The target was a polymerase beta nucleotidyltransferase domain-containing protein, possibly a single domain of it, and the binder was a 112-residue nanobody. Every structure here is a computed model and every binding outcome a prediction, with nothing measured.

Target sequence: MTKTKIQQIKRKVVPVLRKHGVKRASIFGSYVRGEEDQKSDIDLLVDLKDNMSLLDFIGLKQEVEEVLGKKVDLVEYQTVKPLLRKEILSDNVQIL

Starting nanobody: EVQLVESGGGLVQAGGSLRLSCVASGITSGLDNMAWYRQPPGNERDWVATIIYDEIVYADSVKGRFTVSRDNAKNTLYLQMNSLEPEDTATYYCWDAVNIIWGQGTLVTVSS

Here is the predicted structure of the unmutated complex.
């Protein structure tokens, strides 16, 4: 996995995340492992500020997808079950 | 420039203990999202444990035997390995998920 691809994603996504009050974010999954293909979603773990509604979450996902031009699997840190959290955190790169 | 240097590996008998260190240079933000991996001889690199902010998560194979800690004043991440088994034989690497960098590794050999 090249640093260059991650930096390109970071430049596009971080301003959107900050506008929506996201405290922390990581890329995980196939993009980190270098196993992505042109059909792969970008897996993004976010730590949201309090009181974000479902509509706000959907809006954040859509805006991130717009700036990246790809589908994004947006996952909230606090709602991930502990077992799934191990899998996500074993292959993460922090961007925010 | 960030660099990670692991140390503390060596030969130890089964049931023994070792403490590995990962010294980070060039980091100014602390050791906020770091991990340990290991690569057994002839095998793929396996995740061992992650420390992210105030949470530590372990692979099931090491839980209860290995402990991660950090000393931000020394920019050092530690892996305390107890009750070592021959299956723990591997080169151990630290990983910085913020700076996207691996260490060079330190070899741990556990003899029966």
């Amino acid at each position: 996995m090249t640093k260059t691809k991650i930096q390109q994603i970071k430049r596009k996504v971080v301003p959107v995340l900050r506008k929506h009050g996201v405290k922390r974010a990581s890329i995980f999954g196939s993009y980190v492992r270098g196993e992505e293909d042109q059909k792969s979603d970008i897996d993004l773990l976010v730590d949201l500020k309090d009181n974000m509604s479902l509509l706000d979450f959907i809006g954040l996902k859509q805006e991130v997808e717009e700036v990246l031009g790809k589908k994004v699997d947006l996952v909230e840190y606090q709602t991930v079950k502990p077992l799934l959290r191990k899998e996500i955190l074993s292959d993460n790169v922090q961007i925010l | 420039e960030v660099q990670l240097v692991e140390s503390g590996g060596g030969l130890v008998q089964a049931g023994g203990s070792l403490r590995l260190s990962c010294v980070a240079s060039g980091i100014t933000s602390g050791l906020d999202n770091m991990a340990w991996y290991r690569q057994p001889p002839g095998n793929e690199r396996d995740w061992v444990a992650t420390i992210i902010y105030d949470e530590i998560v372990y692979a099931d194979s090491v839980k209860g035997r290995f402990t991660v800690s950090r000393d931000n004043a020394k920019n050092t991440l530690y892996l305390q390995m107890n009750s070592l088994e021959p299956e723990d034989t591997a080169t151990y690497y630290c990983w910085d998920a913020v700076n996207i960098i691996w260490g060079q590794g330190t070899l741990v050999t556990v003899s029966s």

Residues are numbered sequentially along each chain, without an antibody numbering scheme. The site on the target combined helical residues (Lys3, Ile6, Gln7, Tyr77, Arg85, Lys86, Leu89 and Ser90), strand residues (Arg24, Ser26, Asp47, Val93 and Gln94) and the loop residues Asp91 and Asn92.

The nanobody met this surface with all three binding loops, CDR1 to CDR3, and part of its framework. Each round made one or two substitutions in the incumbent, the best design so far, and compared the variant with it.

## Round 1: position 53

The first variant carried glutamate in place of Tyr53, a CDR2 residue that packed against the target's Arg24. Predicted binding was reduced, and the starting design remained the incumbent. The variant could not be placed reliably on the target. An acid might seem a natural partner for arginine, but it probably could not replace the broad face of an aromatic ring.

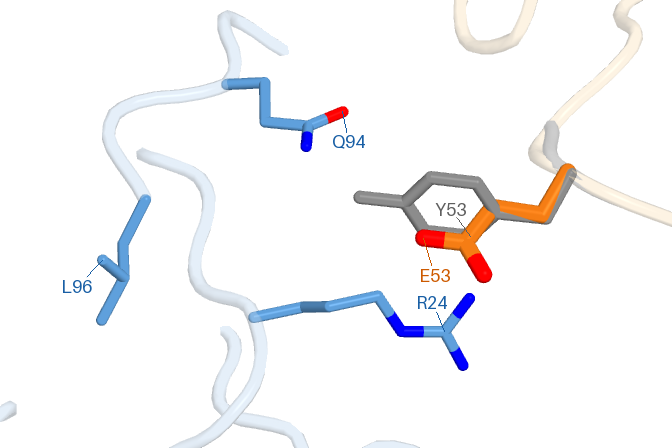
Glutamate in place of Tyr53, overlaid on the earlier pose near Arg24, Gln94 and Leu96, with the old side chain gray, the new one orange and target residues blue. Dashes in these pictures mark polar contacts in a single prediction; the text counts only contacts that most of the models share.

## Round 2: positions 53 and 100

Threonine went in place of Tyr53, and glycine in place of Ile100, a CDR3 residue lying against the target's Lys3, Ile6 and Val93. Computed binding went down, so neither was kept. No dependable pose emerged. Both substitutions removed packing surface, and their effects could not be separated.

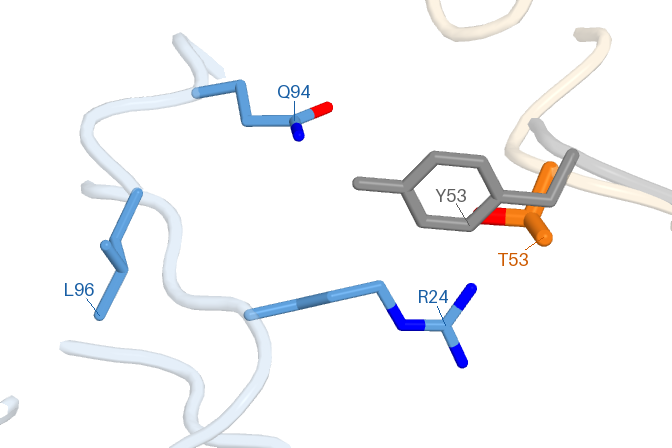
Threonine in place of Tyr53, overlaid on the earlier pose near the target's Arg24, Gln94 and Leu96.

## Round 3: positions 98 and 100

This round put serine in place of Val98, which rested on the target's Gln94, and aspartate in place of Ile100, which touched Lys3, Ile6 and Val93. The pair was expected to reduce affinity and was dropped. The binding pose was uncertain. Two nonpolar CDR3 side chains had become polar, and either or both may have been responsible.

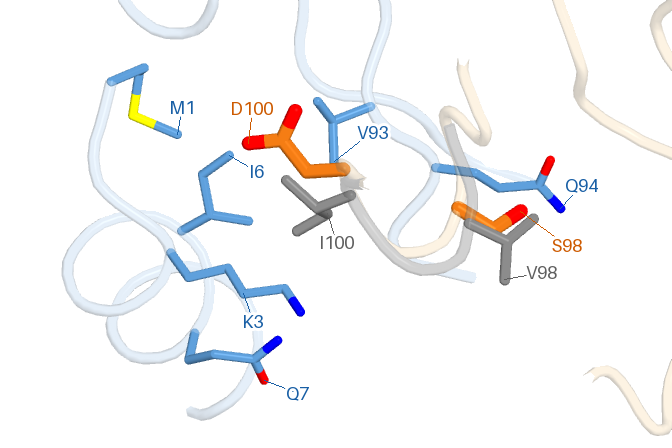
Serine in place of Val98 and aspartate in place of Ile100, overlaid on the earlier pose near the target's Lys3, Ile6, Val93 and Gln94.

## Round 4: positions 52 and 58

CDR2 received tryptophan in place of Ile52, which packed against the target's Leu89, and asparagine in place of Tyr58, which only grazed Lys86. Predicted binding was improved, and the variant became the incumbent.

Trp52 reached the target's Leu45, Asp47 and Tyr77 as well as Leu89, while the backbone of Asn58 hydrogen-bonded to Lys86. The binder's Thr50 also settled against Leu89, its Lys63 no longer sat near the like-charged Lys86, and its Ile100 lost touch with Ile6. Broader packing, the new bond and less repulsion could all have helped, so neither substitution could be credited alone.

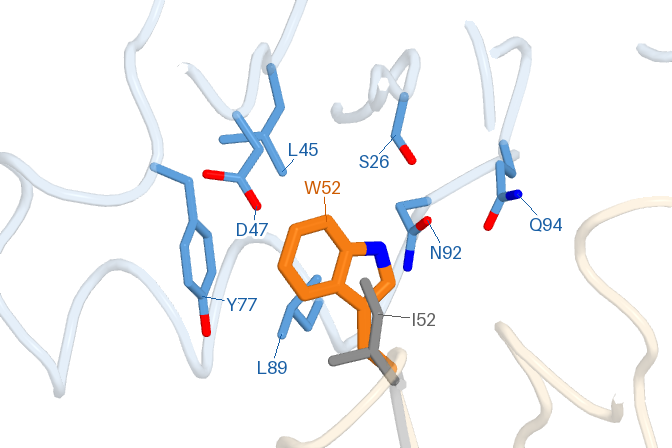
Tryptophan in place of Ile52, with the target's Leu45, Asp47, Tyr77 and Leu89.

## Round 5: position 53

Aspartate was tried in place of Tyr53, which now hydrogen-bonded to the target's Gln94 besides lying against Arg24. Predicted affinity was much lower, and tyrosine stayed. The modeled complex was unreliable. As with glutamate, negative charge seemed a poor exchange for the ring, and aspartate was probably too short to serve both partners.

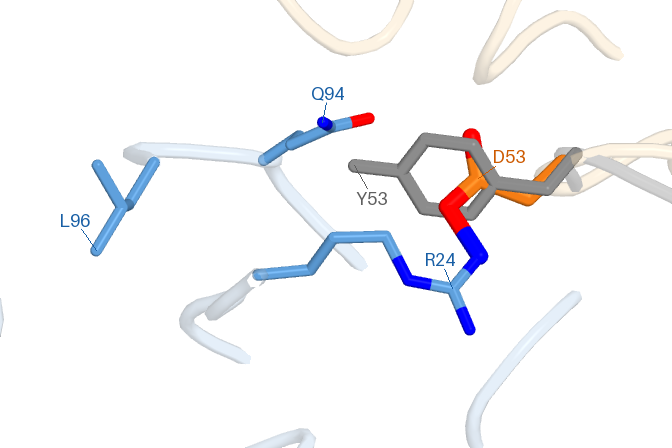
Aspartate in place of Tyr53, with the target's Arg24, Gln94 and Leu96.

## Round 6: positions 32 and 100

The next variant had tyrosine in place of Asp32, a CDR1 residue that brushed the target's Gln94, and phenylalanine in place of Ile100, which packed against Lys3 and Val93. Computed binding went down, leaving the incumbent unchanged. No clear pose was found. Either ring may have crowded the interface, but neither was tested alone.

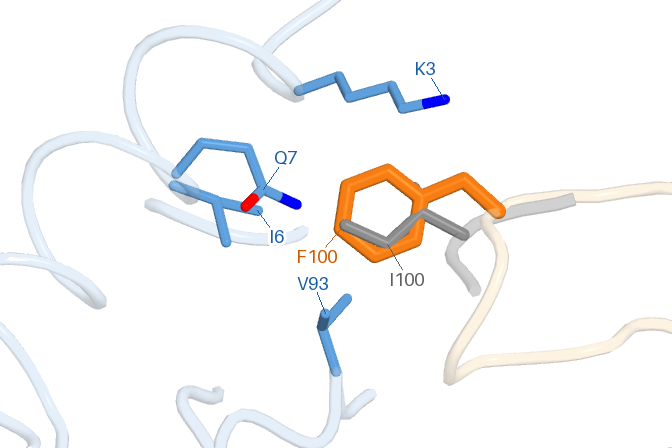
Phenylalanine in place of Ile100, with the target's Lys3, Ile6, Gln7 and Val93.

## Round 7: position 100

Glycine in place of Ile100 was then tested by itself, removing the side chain that met the target's Lys3 and Val93. It was expected to reduce affinity sharply and was discarded. The variant had no well-defined position on the target. Glycine offers no side chain for packing and loosens the backbone, and both effects could have unsettled CDR3.

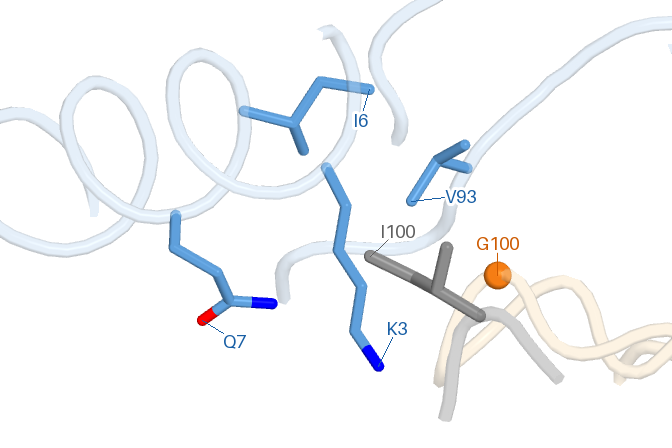
Glycine in place of Ile100, with the target's Lys3, Ile6, Gln7 and Val93.

## Round 8: positions 53 and 55

Arginine in place of Tyr53 came with threonine in place of Glu55. The tyrosine had engaged the target's Arg24 and Gln94, and the glutamate had leaned on Tyr77. Predicted binding was greatly reduced, and the incumbent stood. The pose could not be trusted. Arg53 may have repelled Arg24, and Thr55 may have fallen short of Tyr77, but the effects were confounded.

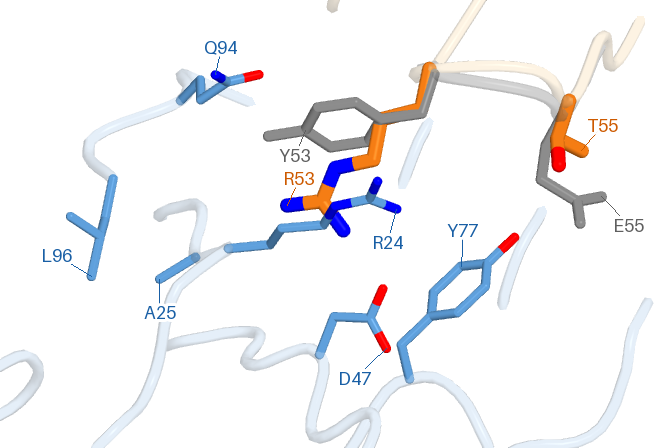
Arginine in place of Tyr53 and threonine in place of Glu55, overlaid on the earlier pose near the target's Arg24, Tyr77 and Gln94.

## Round 9: position 32

Asparagine went in place of Asp32, which had only marginal contact with the target's Gln94. Predicted affinity was higher, making this variant the incumbent. Asn32 had no consistent contact with the target, so the contacts did not explain the gain. Removing a charge while keeping the shape may have suited CDR1 itself.

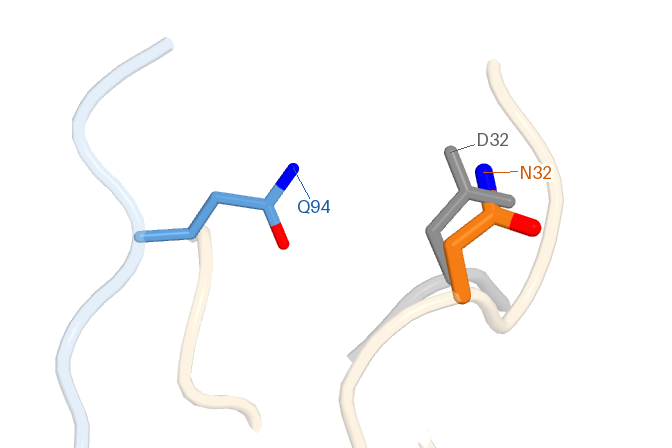
Asparagine in place of Asp32, with the target's Gln94.

## Round 10: position 33

Leucine was put in place of Asn33, the CDR1 residue that hydrogen-bonded to the target's Asn92 and Gln94. Computed binding went down steeply, so asparagine was retained. The variant found no convincing pose. Leucine is close to asparagine in size but has no polar side-chain atoms, and it probably left both target amides without their partner.

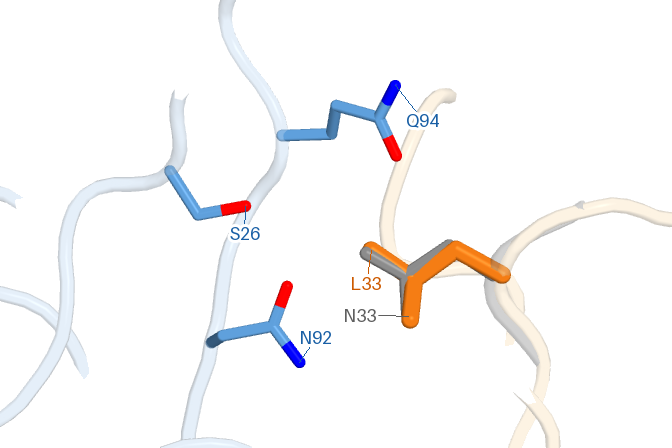
Leucine in place of Asn33, overlaid on the earlier pose near the target's Ser26, Asn92 and Gln94.

## Round 11: position 97

This variant had histidine in place of Ala97, a CDR3 residue whose backbone hydrogen-bonded to the backbone of the target's Gln94. Predicted affinity was far lower, and the substitution was dropped. Its placement on the target was uncertain. Backbone pairing holds two chains close, which likely left little room for a side chain larger than alanine's.

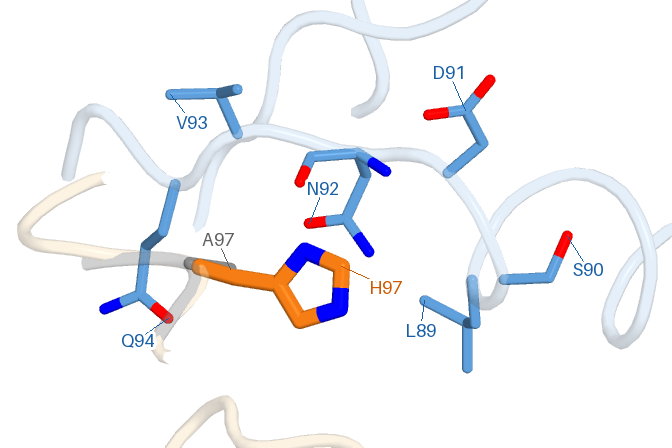
Histidine in place of Ala97, with the target's Asn92, Val93 and Gln94.

## Round 12: position 98

Serine in place of Val98, the residue resting on the target's Gln94, was now tried alone. Predicted binding was reduced, and valine stayed.

Ser98 still packed against Gln94 and added a hydrogen bond to it. The binder's Trp52 gained contact with Leu45, and its Tyr53 bonded to the backbone of Leu96. However, the binder's Asn33 traded its hydrogen bond to Gln94 for simple packing, and its Glu55 lost a salt bridge to Arg85. Those losses may have outweighed the gains.

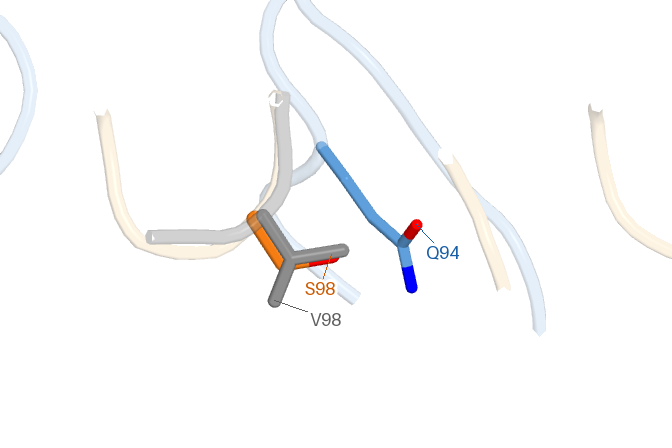
Serine in place of Val98, with the target's Gln94.

## Round 13: position 33

Aspartate in place of Asn33 altered the side chain that bonded to the target's Asn92 and Gln94. This was expected to reduce affinity greatly and was not adopted. No reliable pose was obtained. Aspartate keeps asparagine's shape but is charged and cannot donate a side-chain hydrogen bond, which suggested that a neutral amide mattered here.

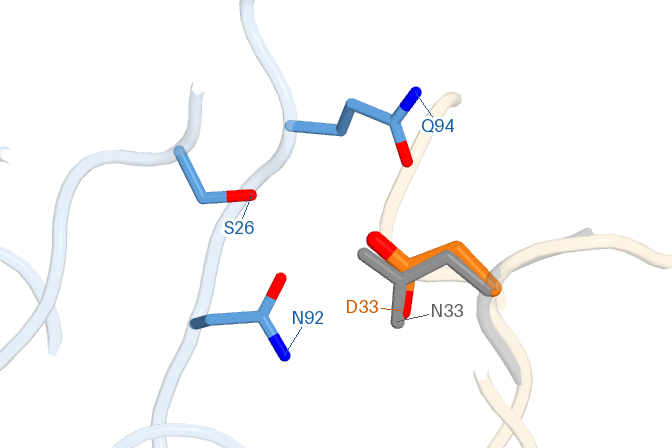
Aspartate in place of Asn33, overlaid on the earlier pose near the target's Ser26, Asn92 and Gln94.

## Round 14: position 97

Serine went in place of Ala97, whose backbone paired with that of the target's Gln94. Computed binding fell a long way, and the incumbent held.

Ser97 still hydrogen-bonded to the Gln94 backbone, but the surrounding contacts shifted as in round 12, including loss of the bond from the binder's Asn33 to Gln94 and of the salt bridge from its Glu55 to Arg85. Even one added hydroxyl may have disturbed this close fit, though the contacts did not explain the size of the drop.

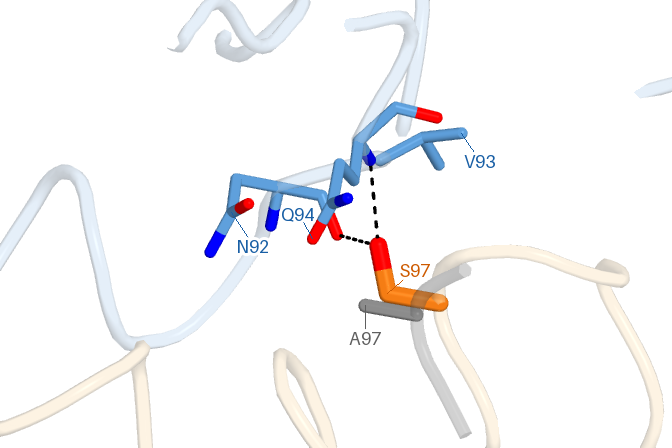
Serine in place of Ala97, with the target's Asn92, Val93 and Gln94.

## Round 15: position 95

Histidine was tried in place of Trp95, a CDR3 residue that lightly touched the target's Asn92 and Val93. Predicted affinity was lower, so tryptophan remained.

His95 made no lasting contact with the target. The binder's Trp52 gained a hydrogen bond to Ser26 and packing against Leu45, but its Asn33 again merely packed against Gln94, and its Glu55 lost the salt bridge to Arg85. The larger ring may have supported the binding loops from within the nanobody.

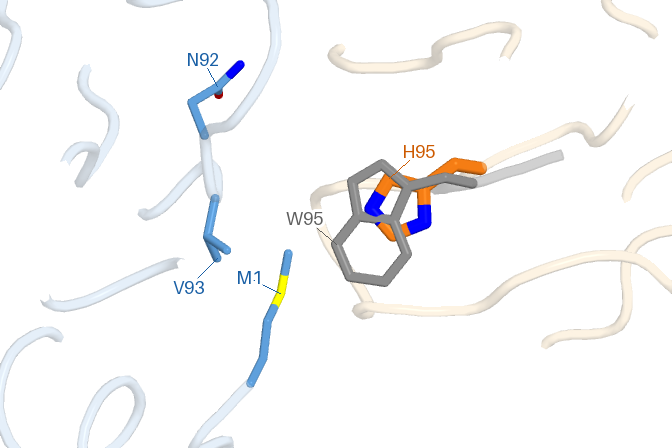
Histidine in place of Trp95, with the target's Met1, Asn92 and Val93.

## Round 16: position 98

Threonine in place of Val98 swapped a methyl group for a hydroxyl on the side chain lying against the target's Gln94. Predicted binding was essentially unchanged, and the incumbent kept its valine. Thr98 only skimmed Gln94. Since threonine was tolerated and serine was not, a branched shape may have mattered more than close contact.

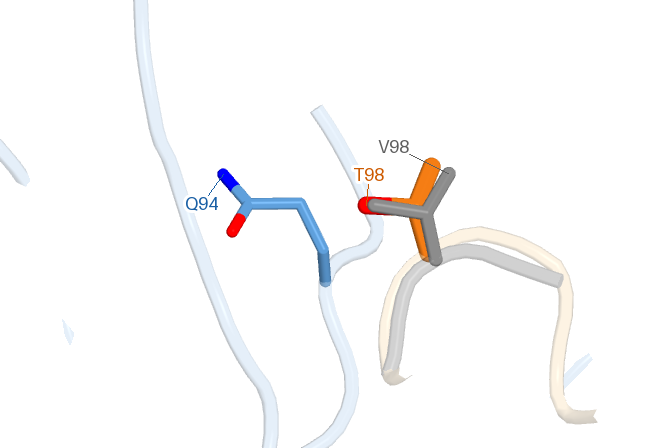
Threonine in place of Val98, with the target's Gln94.

## Round 17: position 52

Tyrosine went in place of Trp52, which packed against the target's Asp47, Tyr77 and Leu89. Predicted binding was greatly improved, and the variant became the incumbent.

Tyr52 kept Tyr77 and Leu89 but no longer touched Asp47. A smaller ring may have fitted the nonpolar patch more comfortably without pressing on a charged carboxylate. The contacts alone did not account for so large a gain.

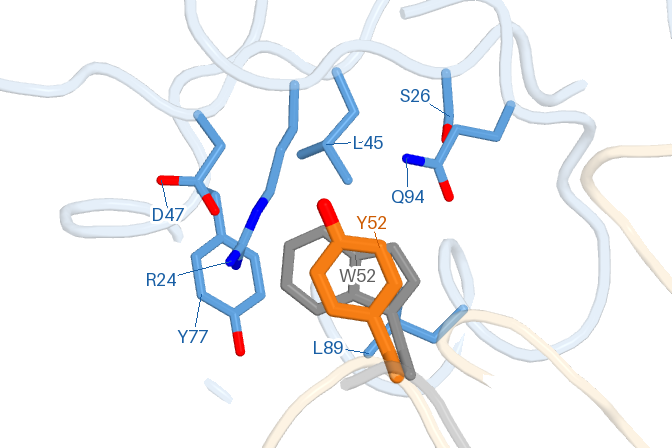
Tyrosine in place of Trp52, with the target's Asp47, Tyr77 and Leu89.

## Round 18: position 52

Lysine was put in place of Tyr52, the ring lying against the target's Tyr77 and Leu89. Computed binding went down markedly, and tyrosine was kept. The variant could not be positioned with confidence. Although the target's Asp47 was nearby, a flexible, charged chain was probably a poor match for a patch that had accommodated isoleucine and aromatic rings.

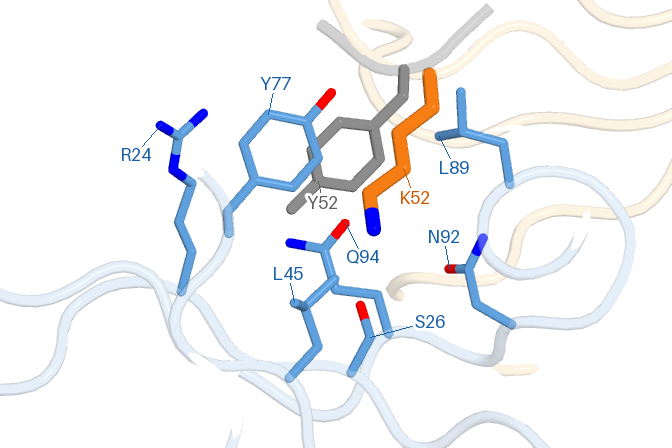
Lysine in place of Tyr52, with the target's Leu45, Tyr77 and Leu89.

## Round 19: position 33

Arginine went in place of Asn33, the hydrogen-bonding partner of the target's Asn92 and Gln94. Predicted affinity was much lower, and the incumbent was retained. No trustworthy pose resulted. Arginine can donate hydrogen bonds, but it was probably too long and too charged for a position that seemed to suit a compact, neutral amide.

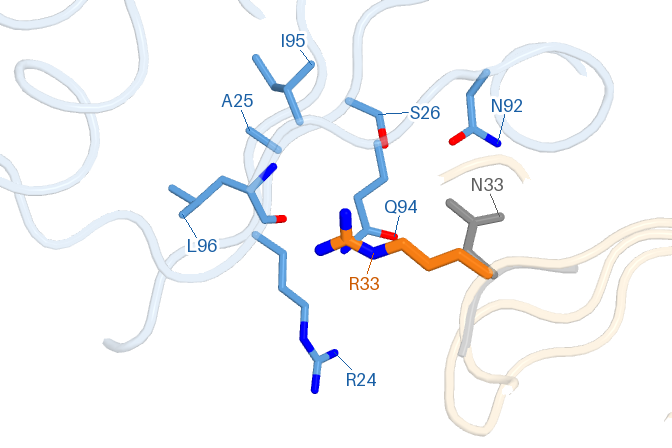
Arginine in place of Asn33, overlaid on the earlier pose near the target's Arg24, Asn92 and Gln94.

## The resulting design

The best design came from round 17, with asparagine in place of Asp32, tyrosine in place of Ile52 and asparagine in place of Tyr58. Its interface was modeled with confidence, and its predicted binding was greatly improved over the start.

Final nanobody: EVQLVESGGGLVQAGGSLRLSCVASGITSGLNNMAWYRQPPGNERDWVATIYYDEIVNADSVKGRFTVSRDNAKNTLYLQMNSLEPEDTATYYCWDAVNIIWGQGTLVTVSS

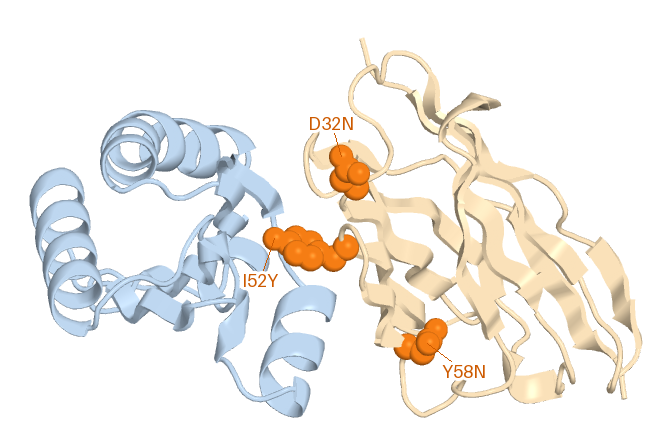
The whole final complex, with the target pale blue, the binder pale orange and side chains that differ from the start as orange spheres.

## What the target wanted

The predictions favored two aromatic residues in CDR2: tyrosine at position 52 against the target's Tyr77 and Leu89, and tyrosine at 53 against Arg24, with a hydrogen bond to Gln94. They also favored a neutral amide at 33, bridging the target's Asn92 and Gln94. In CDR3 they preferred tryptophan at 95, a small alanine at 97 for backbone pairing with Gln94, valine or threonine at 98, and isoleucine at 100 against Lys3, Ile6 and Val93. At 32, asparagine was preferred to aspartate.

Other modeled contacts were never tested individually. The binder's Glu55 and Asp60 formed salt bridges with the target's Arg85 and Lys86, respectively, while its Tyr37, Trp47, Thr50, Val57 and Asn58 engaged Lys86, Leu89 and Ser90 between them.

The predictions argued against charge at binder positions 33, 52 and 53, even with an opposite charge nearby, and against leucine at 33, enlarging Ala97 or stripping the side chain from Ile100. They also disfavored variants that gained contacts while giving up the hydrogen bond from Asn33 to the target's Gln94 and the salt bridge from Glu55 to its Arg85.